# Mutations in an antibody Fv directed at a Neolewinella SMI1/KNR4 family protein

The target was an SMI1/KNR4 family protein from Neolewinella. Its site spanned helix, strand and loop residues, mixing many acidic side chains with aromatic and aliphatic patches.

Target sequence: MKFIDTEPDTSIEAIKQIETNHGIQFPSEYVRHILKYNGGSCSPDTFSFMEDGEKAESQIDYFHAVNSGDDYDLSRCIQDLNGEGRLNKYLIPIATDPLGNFVLISCRESDFGKIYFWDHENEFDNSYQPAYLSDTLNEFLNSLYS

Starting Fv sequence: VH: EVQLQQSGPELVKPGASVKMSCKASGYSITEGEMHWVKQKPGQGLEWIGYIITLKDIIKYNEKFKGKATLTSDKSSSTAYMELSSLTSEDSAVYYCARTHKESYWGQGTLVTVSA VL: DIVMTQSPATLSVTPGDRVSLSCRASQSVHRHVHWYRQKSHESPRLLIKYVSFRASGIPSRFSGSGSGSDFTLSINSVEPEDVGVYYCQNYSPWGSTFGSGTKLEIK

Predicted structure:
């Protein structure tokens, strides 16, 4: 697994500030990941998911970053999606694919740390549920292929 | 078939306000974002803001805060934009649009501000 | 604020020509770039979303490329109905910015 185009390293204090600002607690595995790789693209980058009973694929475009100040800034994404009620408060967008969809990590007590795929084109479909990807972030990253 | 039908042209005096409409058919305006875009004659496109009717979320381009007011009526599937304190700089065609998944644009509402 | 700079401002071509329209962002916008065509007296029409994905019903002669801050719309064989003004757009949940446009004309 190789990461490129990462942002400058971040700090535990910056991460805790995001948690405080948004009233959430990140899984420790995700905190460790951000401290090692703040944002960036990865190789391999392809993952599979189930959509309407059929296997589908997408790619990681970029991981959201702490204090990047651009479209992929983690705190801005949380504010504008979770804070505005577009996403569940506890389903945090940690990465985007090439079409503006999201990879989510759950901060909910019931499924803490699980990884999902969210297709933004289904945002307003009441029957839509994000597609399950893995039980943990490391499992998800290890499953990526070319 | 998705369509966005906008209200007709407006001729208004400086200092007045105007409210225009954008009626969605073929889908409900609760099923997405509705964007508004300004185009002065012979010029480019300028984003005004969007409204998400289902959740009463409204975002404005900072330039248009205090100038434009976005509202909607879920039961009639109609979005509205009101422009206040009109000047000649507000003379333009105004579009409503649902974009970046499937692109649907209204035909535009011409506003002419004239003494 | 992000500024989208398009070049050239006007492009005069002969049917069948291959053309490229440039769009440069003032900072990285990753893949949040979309392209529109506006024919005279018509509403804008989405051509390309997220840099390189053609919108529904858009002919294969249109393609997009680029990343970061430099983006290109290509038309591999211009047809007379392609006359119009082409706009690039950066879009995100917190806002949108259009470029100034490139006017495509037939000689």
């Amino acid at each position: 697994m190789k990461f490129i185009d990462t942002e400058p390293d971040t700090s535990i204090e910056a991460i805790k500030q995001i948690e405080t600002n948004h009233g959430i607690q990140f899984p420790s595995e995700y905190v460790r990941h951000i401290l090692k790789y703040n944002g960036g693209s990865c190789s391999p980058d392809t993952f599979s998911f189930m959509e309407d009973g059929e296997k589908a694929e997408s790619q990681i475009d970029y991981f959201h970053a702490v204090n990047s100040g651009d479209d992929y800034d983690l705190s801005r994404c949380i504010q504008d999606l979770n804070g505005e009620g577009r996403l569940n408060k506890y389903l945090i967008p940690i990465a985007t694919d090439p079409l503006g969809n999201f990879v989510l990590i759950s901060c909910r007590e019931s499924d803490f740390g699980k990884i999902y795929f969210w297709d933004h084109e289904n945002e307003f479909d009441n029957s839509y549920q994000p597609a399950y990807l893995s039980d943990t972030l490391n499992e998800f990253l290890n499953s990526l292929y070319s | 078939e998705v369509q966005l039908q906008q209200s007709g042209p407006e001729l208004v005096k400086p200092g007045a306000s105007v409210k225009m409409s954008c009626k969605a058919s073929g889908y409900s305006i609760t099923e997405g974002e509705m964007h508004w875009v300004k185009q002065k004659p012979g010029q480019g496109l300028e984003w005004i803001g969007y409204i998400i009717t289902l959740k009463d979320i409204i975002k404005y381009n900072e330039k248009f805060k205090g100038k434009a007011t976005l509202t909607s009526d879920k039961s009639s599937s109609t979005a509205y934009m009101e422009l206040s304190s009109l000047t000649s700089e507000d003379s333009a065609v105004y579009y409503c649009a649902r974009t970046h998944k499937e692109s649907y644009w209204g035909q535009g509402t011409l506003v002419t501000v004239s003494a | 604020d992000i500024v989208m700079t398009q070049s050239p401002a006007t492009l005069s071509v002969t049917p069948g020509d291959r053309v490229s329209l440039s769009c440069r962002a003032s900072q990285s916008v990753h893949r949040h770039v979309h392209w529109y065509r506006q024919k005279s007296h018509e509403s804008p029409r989405l051509l390309i979303k997220y840099v390189s994905f053609r919108a529904s019903g858009i002919p294969s002669r249109f393609s997009g490329s680029g990343s970061g801050s430099d983006f290109t719309l290509s038309i591999n064989s211009v047809e007379p109905e392609d006359v119009g003004v082409y706009y690039c757009q950066n879009y995100s949940p917190w806002g949108s910015t259009f470029g100034s446009g490139t006017k495509l004309e037939i000689k």

Numbering was sequential along each chain and followed no antibody scheme. All structures and outcomes were computed predictions, not laboratory measurements.

## 1. Heavy-chain E33I/S103D

Heavy-chain E33, in CDR-H1, formed a salt bridge with target R86, while S103, in CDR-H3, made no lasting contact. Per the model, the pair probably impaired recognition, and the starting design was retained. The isoleucine lay against target F124, a nonpolar contact that may not have repaid the lost charge pair. The aspartate stayed unengaged.

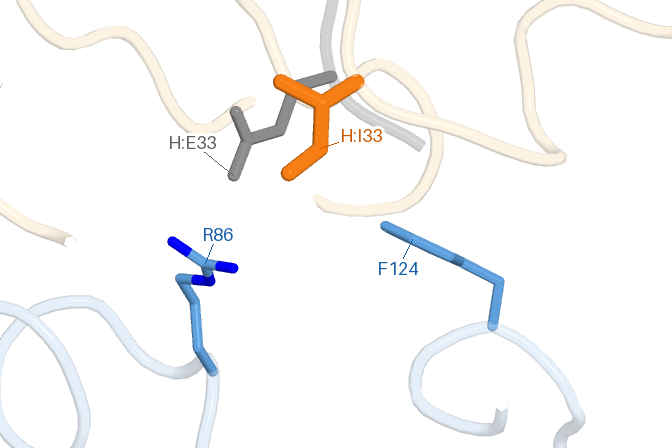
Heavy-chain E33I, with the old side chain gray, the new one orange, and target R86 and F124 blue. Only one of the repeated predictions is pictured each time, with dashes for its possible hydrogen bonds; the text follows the consensus of the predictions, so the two can differ.

## 2. Heavy-chain G32L/K101E

Heavy-chain G32 (CDR-H1) grazed target F124, and K101 (CDR-H3) rested against target E121. The computed verdict was strongly detrimental. The mutant could not be placed reliably, so crowding by leucine and repulsion between glutamates remained conjectures.

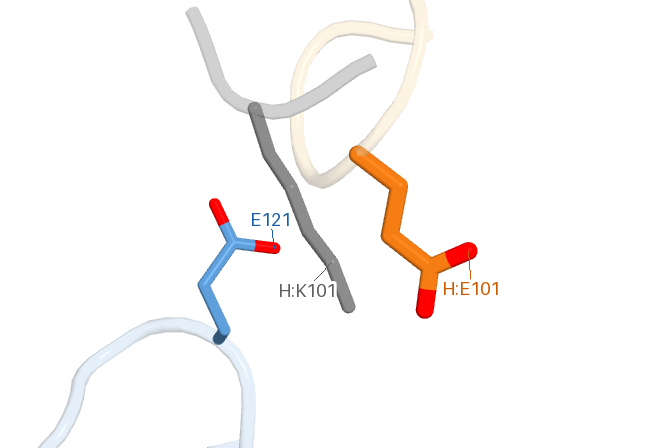
Heavy-chain K101E beside target E121.

## 3. Heavy-chain G32L/light-chain H32N

Heavy-chain G32 skimmed target F124, and light-chain H32 (CDR-L1) leaned on target Y72. The mutations amounted to a large predicted loss for binding, with no dependable bound structure. G32L, shared with the preceding mutant, was a plausible but unisolated cause.

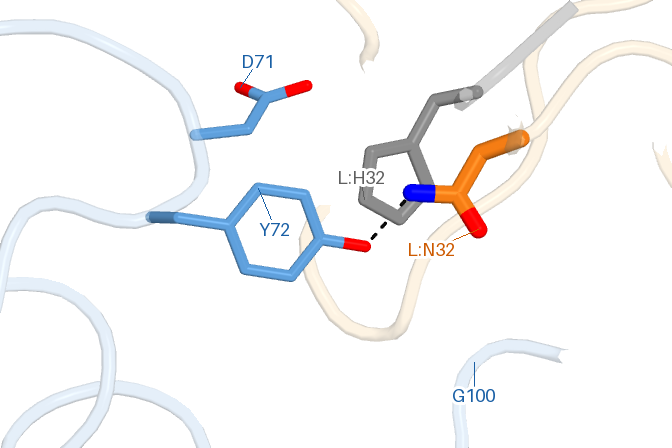
Light-chain H32N with target D71, Y72 and G100.

## 4. Heavy-chain K101E/light-chain R31H

Heavy-chain K101 contacted target E121, and light-chain R31 (CDR-L1) lay against target D61 and P98. Predicted binding improved, and this mutant became the best design so far.

Light-chain H31 hydrogen-bonded to target D61. Light-chain H32 and N90 gained hydrogen bonds to target Y62 and Y72, respectively, while light-chain W94 lost one to target D71. Since the new glutamate sat near the like-charged target E121, the likelier benefit was that the compact histidine let the light-chain loops settle against the tyrosines.

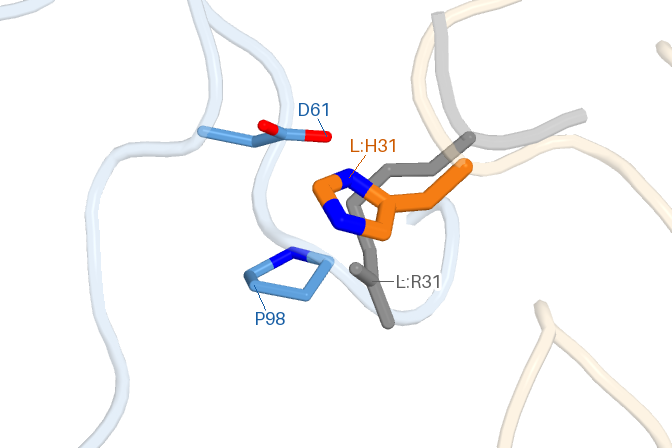
Light-chain R31H with target D61 and P98.

## 5. Heavy-chain K59H/H100N

Heavy-chain K59 (CDR-H2) formed a salt bridge with target D80 near target R76, and H100 (CDR-H3) contacted target E121 and F124. Per the model, recognition was probably severely impaired. No trustworthy arrangement emerged, but a shorter, mostly neutral histidine would hardly sustain that bridge.

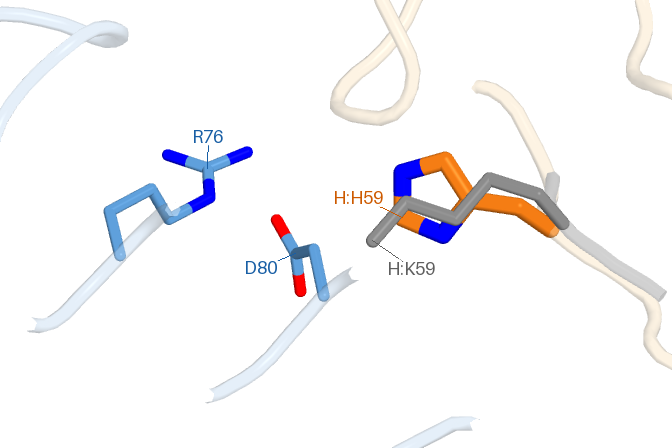
Heavy-chain K59H, overlaid on the earlier design's pose, with target R76 and D80.

## 6. Heavy-chain K59E/light-chain Y50S

Heavy-chain K59 paired with target D80. Light-chain Y50 (CDR-L2) covered target L99 and G100 and hydrogen-bonded to the L99 backbone. The mutant was predicted to be highly detrimental, and its placement was uncertain. Charge reversal beside an aspartate and loss of the aromatic ring could each have contributed.

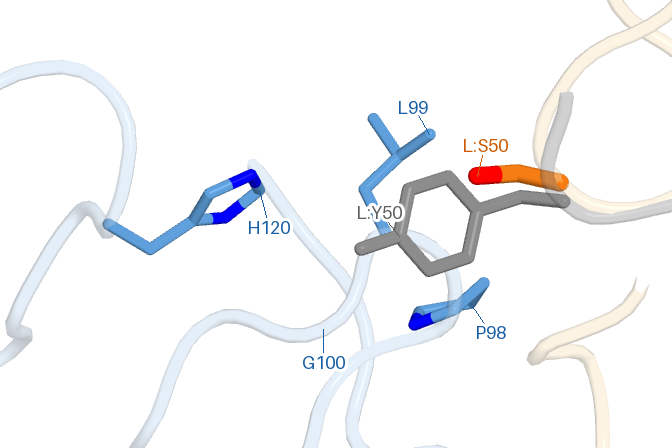
Light-chain Y50S, overlaid on the earlier design's pose, with target P98, L99, G100 and H120.

## 7. Heavy-chain Y50N/light-chain N90K

Heavy-chain Y50 (CDR-H2) hydrogen-bonded to target R86, and light-chain N90 (CDR-L3) to target Y72. The result was a large loss for modelled binding.

The lysine formed a salt bridge with target D71, and hydrogen bonds appeared elsewhere. However, heavy-chain N50 made no stable contact, heavy-chain K55 and I57 lost contacts with target R86, and K55 lost its bridge to target E123. Loosening around that arginine may have outweighed the gains.

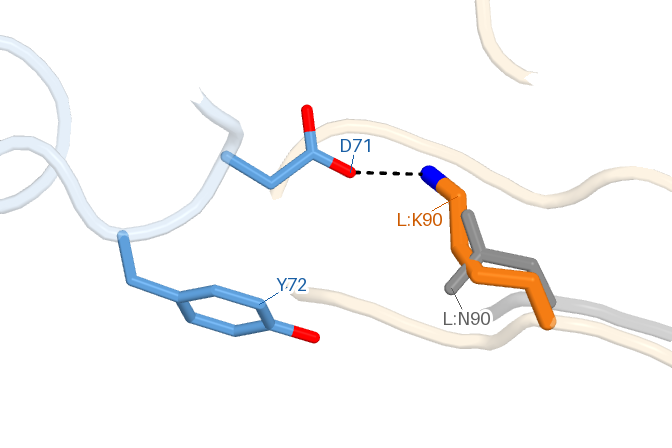
Light-chain N90K with target D71 and Y72.

## 8. Heavy-chain G32F/E33D

Heavy-chain G32 brushed target F124, while E33 paired with target R86 near target E123. Predicted binding was greatly impaired, and the complex was poorly defined. Aspartate kept the charge but may have lacked reach, or phenylalanine may not have fitted.

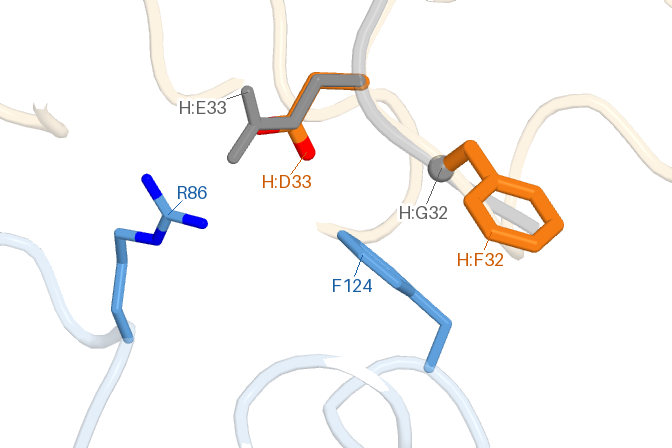
Heavy-chain G32F/E33D, overlaid on the earlier design's pose, with target R86 and F124.

## 9. Light-chain Y91I/P93V

In CDR-L3, Y91 lightly contacted target R86 and P93 sat against target L81. The model indicated much poorer recognition and gave no reliable placement. Replacing the rigid proline or the bulky tyrosine may have reshaped the loop carrying light-chain W94.

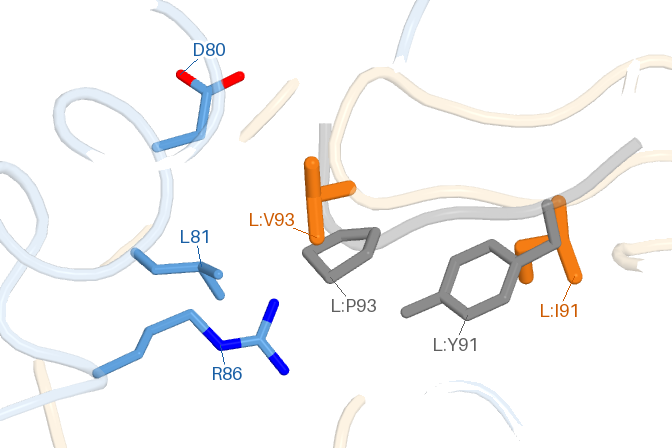
Light-chain Y91I/P93V with target D80, L81 and R86.

## 10. Heavy-chain G32S/E33P

Heavy-chain G32 bordered target F124, and E33 bridged to target R86. The computed effect was strongly detrimental, leaving the new contacts unresolved. Proline removed the charge and may also have distorted CDR-H1.

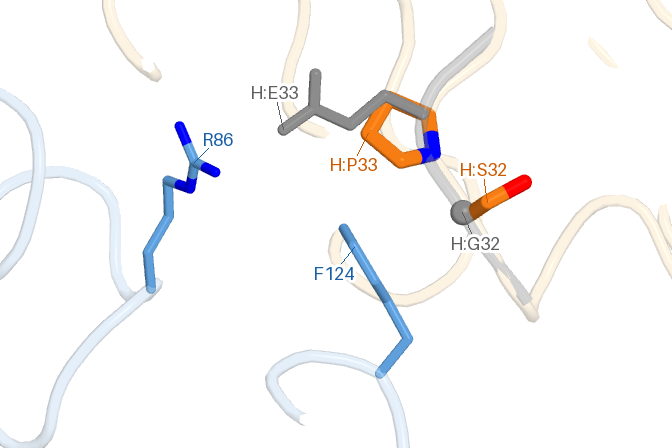
Heavy-chain G32S/E33P with target R86 and F124.

## 11. Heavy-chain L54R/K55R

In CDR-H2, L54 lay against target F124, while K55 bonded to the target R86 backbone and paired with target E123. The mutations were a predicted loss for binding.

Heavy-chain R54 stayed against target F124 and hydrogen-bonded to its backbone and to target N126. Heavy-chain R55 bonded to the backbone of target G85 and R86 but lacked the salt bridge. The added hydrogen bonds apparently did not make up for that bridge or the nonpolar leucine.

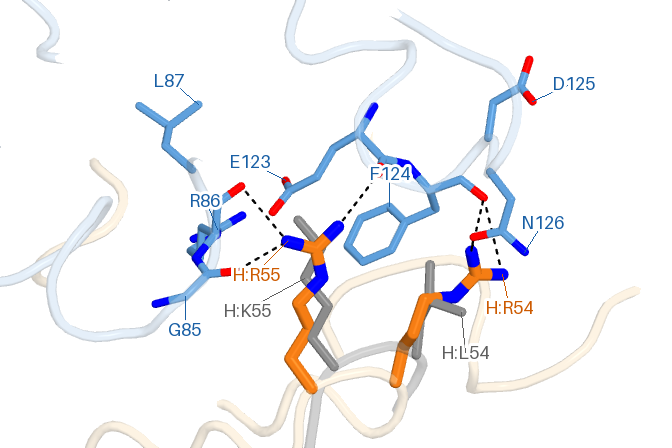
Heavy-chain L54R/K55R with target residues including G85, R86, E123, F124 and N126.

## 12. Light-chain Y50R/F53W

In CDR-L2, Y50 covered target L99 and G100 and made a backbone hydrogen bond, while F53 also touched that leucine. Modelled binding was sharply impaired, with no credible bound geometry. This largely nonpolar patch may have accommodated the charge or the larger ring poorly.

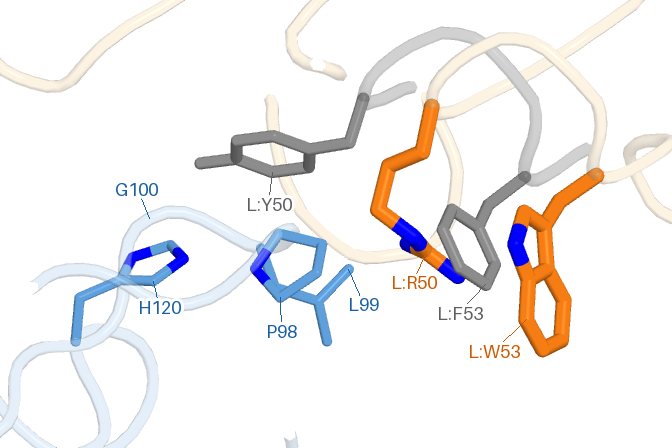
Light-chain Y50R/F53W with target P98, L99, G100 and H120.

## 13. Heavy-chain T99D/E101K

In CDR-H3, T99 had no persistent target contact, and E101 lay against the like-charged target E121. Per the model, the pair probably enhanced recognition, and it joined light-chain R31H in the best design so far.

The restored lysine still contacted target E121, presumably relieving repulsion, although no salt bridge appeared. Heavy-chain D99 had no steady partner on the target, so contacts did not explain any contribution it made.

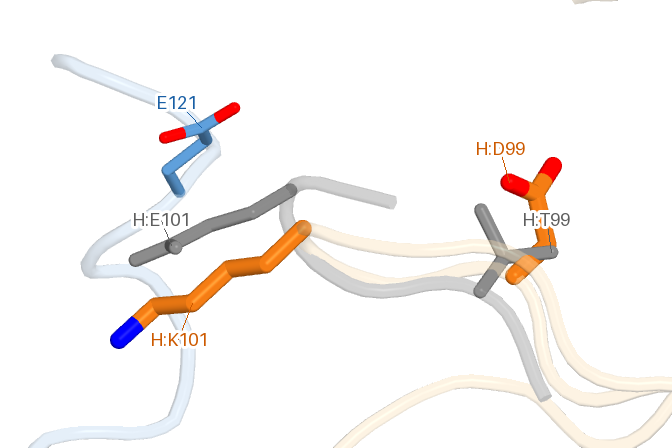
Heavy-chain T99D/E101K with target E121.

## 14. Heavy-chain E31A/light-chain H31R

Heavy-chain E31 (CDR-H1) grazed target F124, and light-chain H31 hydrogen-bonded to target D61. The predicted verdict was markedly detrimental.

The alanine remained marginal. The arginine touched target D61 and P98 without that hydrogen bond, and light-chain bonds to target Y62, Y72 and L99 disappeared, though others formed elsewhere. This largely mirrored mutant 4, supporting a role for the histidine without isolating it.

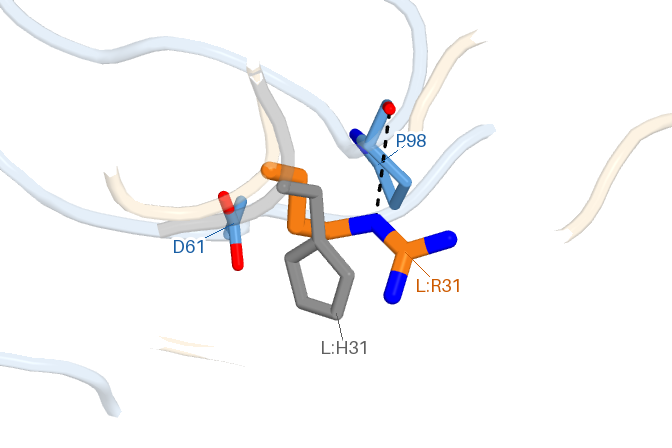
Light-chain H31R with target D61 and P98.

## 15. Light-chain H30Q/Y50F

Light-chain H30 (CDR-L1) rested against target Y62 and Y72, and light-chain Y50 bonded to the target L99 backbone. The pair represented a large loss for computed binding.

The phenylalanine still covered target L99 and G100 but lacked the hydrogen bond. The glutamine left target Y62 and bonded to the target D71 backbone. Light-chain H32 also lost its bond to target Y62, and heavy-chain I57 lost contact with target E84 and R86. Either the missing hydroxyl or a shifted CDR-L1 could have been responsible.

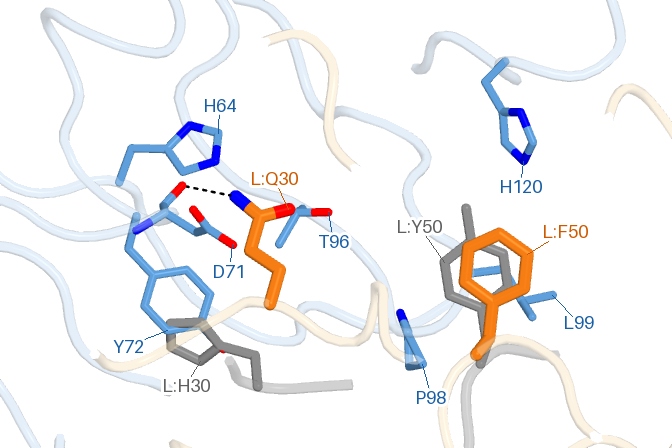
Light-chain H30Q/Y50F with target residues including D71, Y72, P98 and L99.

## 16. Heavy-chain G32S/light-chain V29F

Heavy-chain G32 skimmed target F124, and light-chain V29 (CDR-L1) contacted target Y72. Expected binding was severely impaired.

The serine stayed peripheral, while the phenylalanine met target D70 instead. Light-chain H32 switched its hydrogen bond from target Y62 to Y72, and light-chain N90 and W94 lost hydrogen bonds, suggesting that the added bulk displaced neighbouring residues.

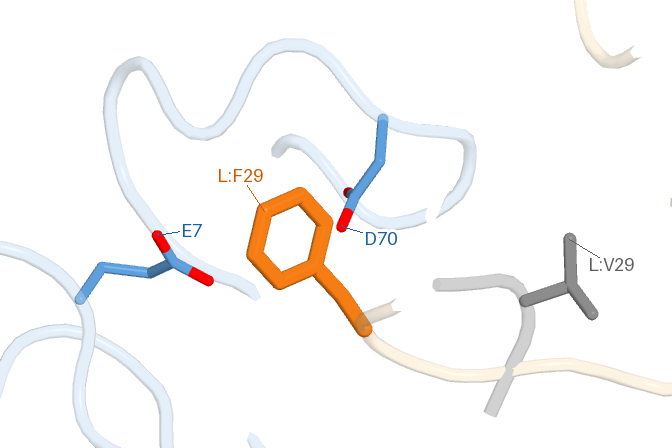
Light-chain V29F, with the old binder overlaid on the new pose, near target E7 and D70.

## Final design and interface preferences

Mutant 13 was the best overall, differing from the start by heavy-chain T99D/light-chain R31H. It was predicted to be far better than the starting design, with a confidently modelled interface.

Final Fv sequence: VH: EVQLQQSGPELVKPGASVKMSCKASGYSITEGEMHWVKQKPGQGLEWIGYIITLKDIIKYNEKFKGKATLTSDKSSSTAYMELSSLTSEDSAVYYCARDHKESYWGQGTLVTVSA VL: DIVMTQSPATLSVTPGDRVSLSCRASQSVHHHVHWYRQKSHESPRLLIKYVSFRASGIPSRFSGSGSGSDFTLSINSVEPEDVGVYYCQNYSPWGSTFGSGTKLEIK

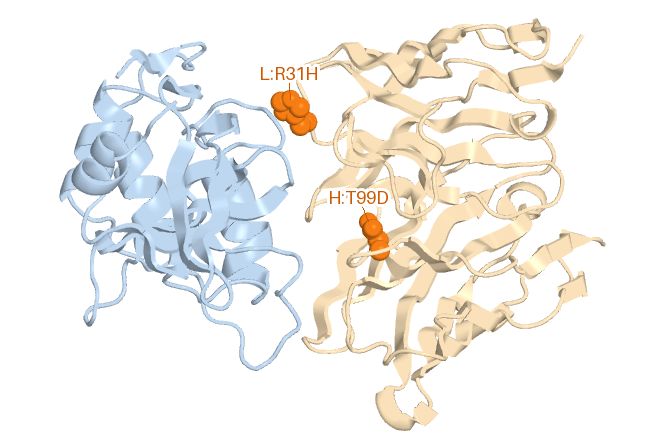
The final complex, with the target pale blue, the binder pale orange, and side chains differing from the start as orange spheres.

On the light chain, the predictions favored compact V29 and histidines at 30–32 against target D61, Y62 and Y72, supported by a neutral hydrogen-bonding residue, light-chain N90. They also favored aromatic light-chain Y50, with its hydroxyl, and F53 over target L99, and light-chain P93 and W94 along the target helix spanning R76 to L81.

On the heavy chain, they favored acidic E33, hydrogen-bonding Y50 and nonpolar I52, L54 and I57 around target R86 and F124. Heavy-chain lysines at 55, 59 and 101 suited target E123, D80 and E121, respectively, with heavy-chain H100 alongside.

The predictions disfavored mutants that broke these salt bridges, enlarged light-chain positions 29 or 31, or replaced heavy-chain G32, even where new hydrogen bonds formed. Because mutations came in pairs, each single-residue preference remained an inference.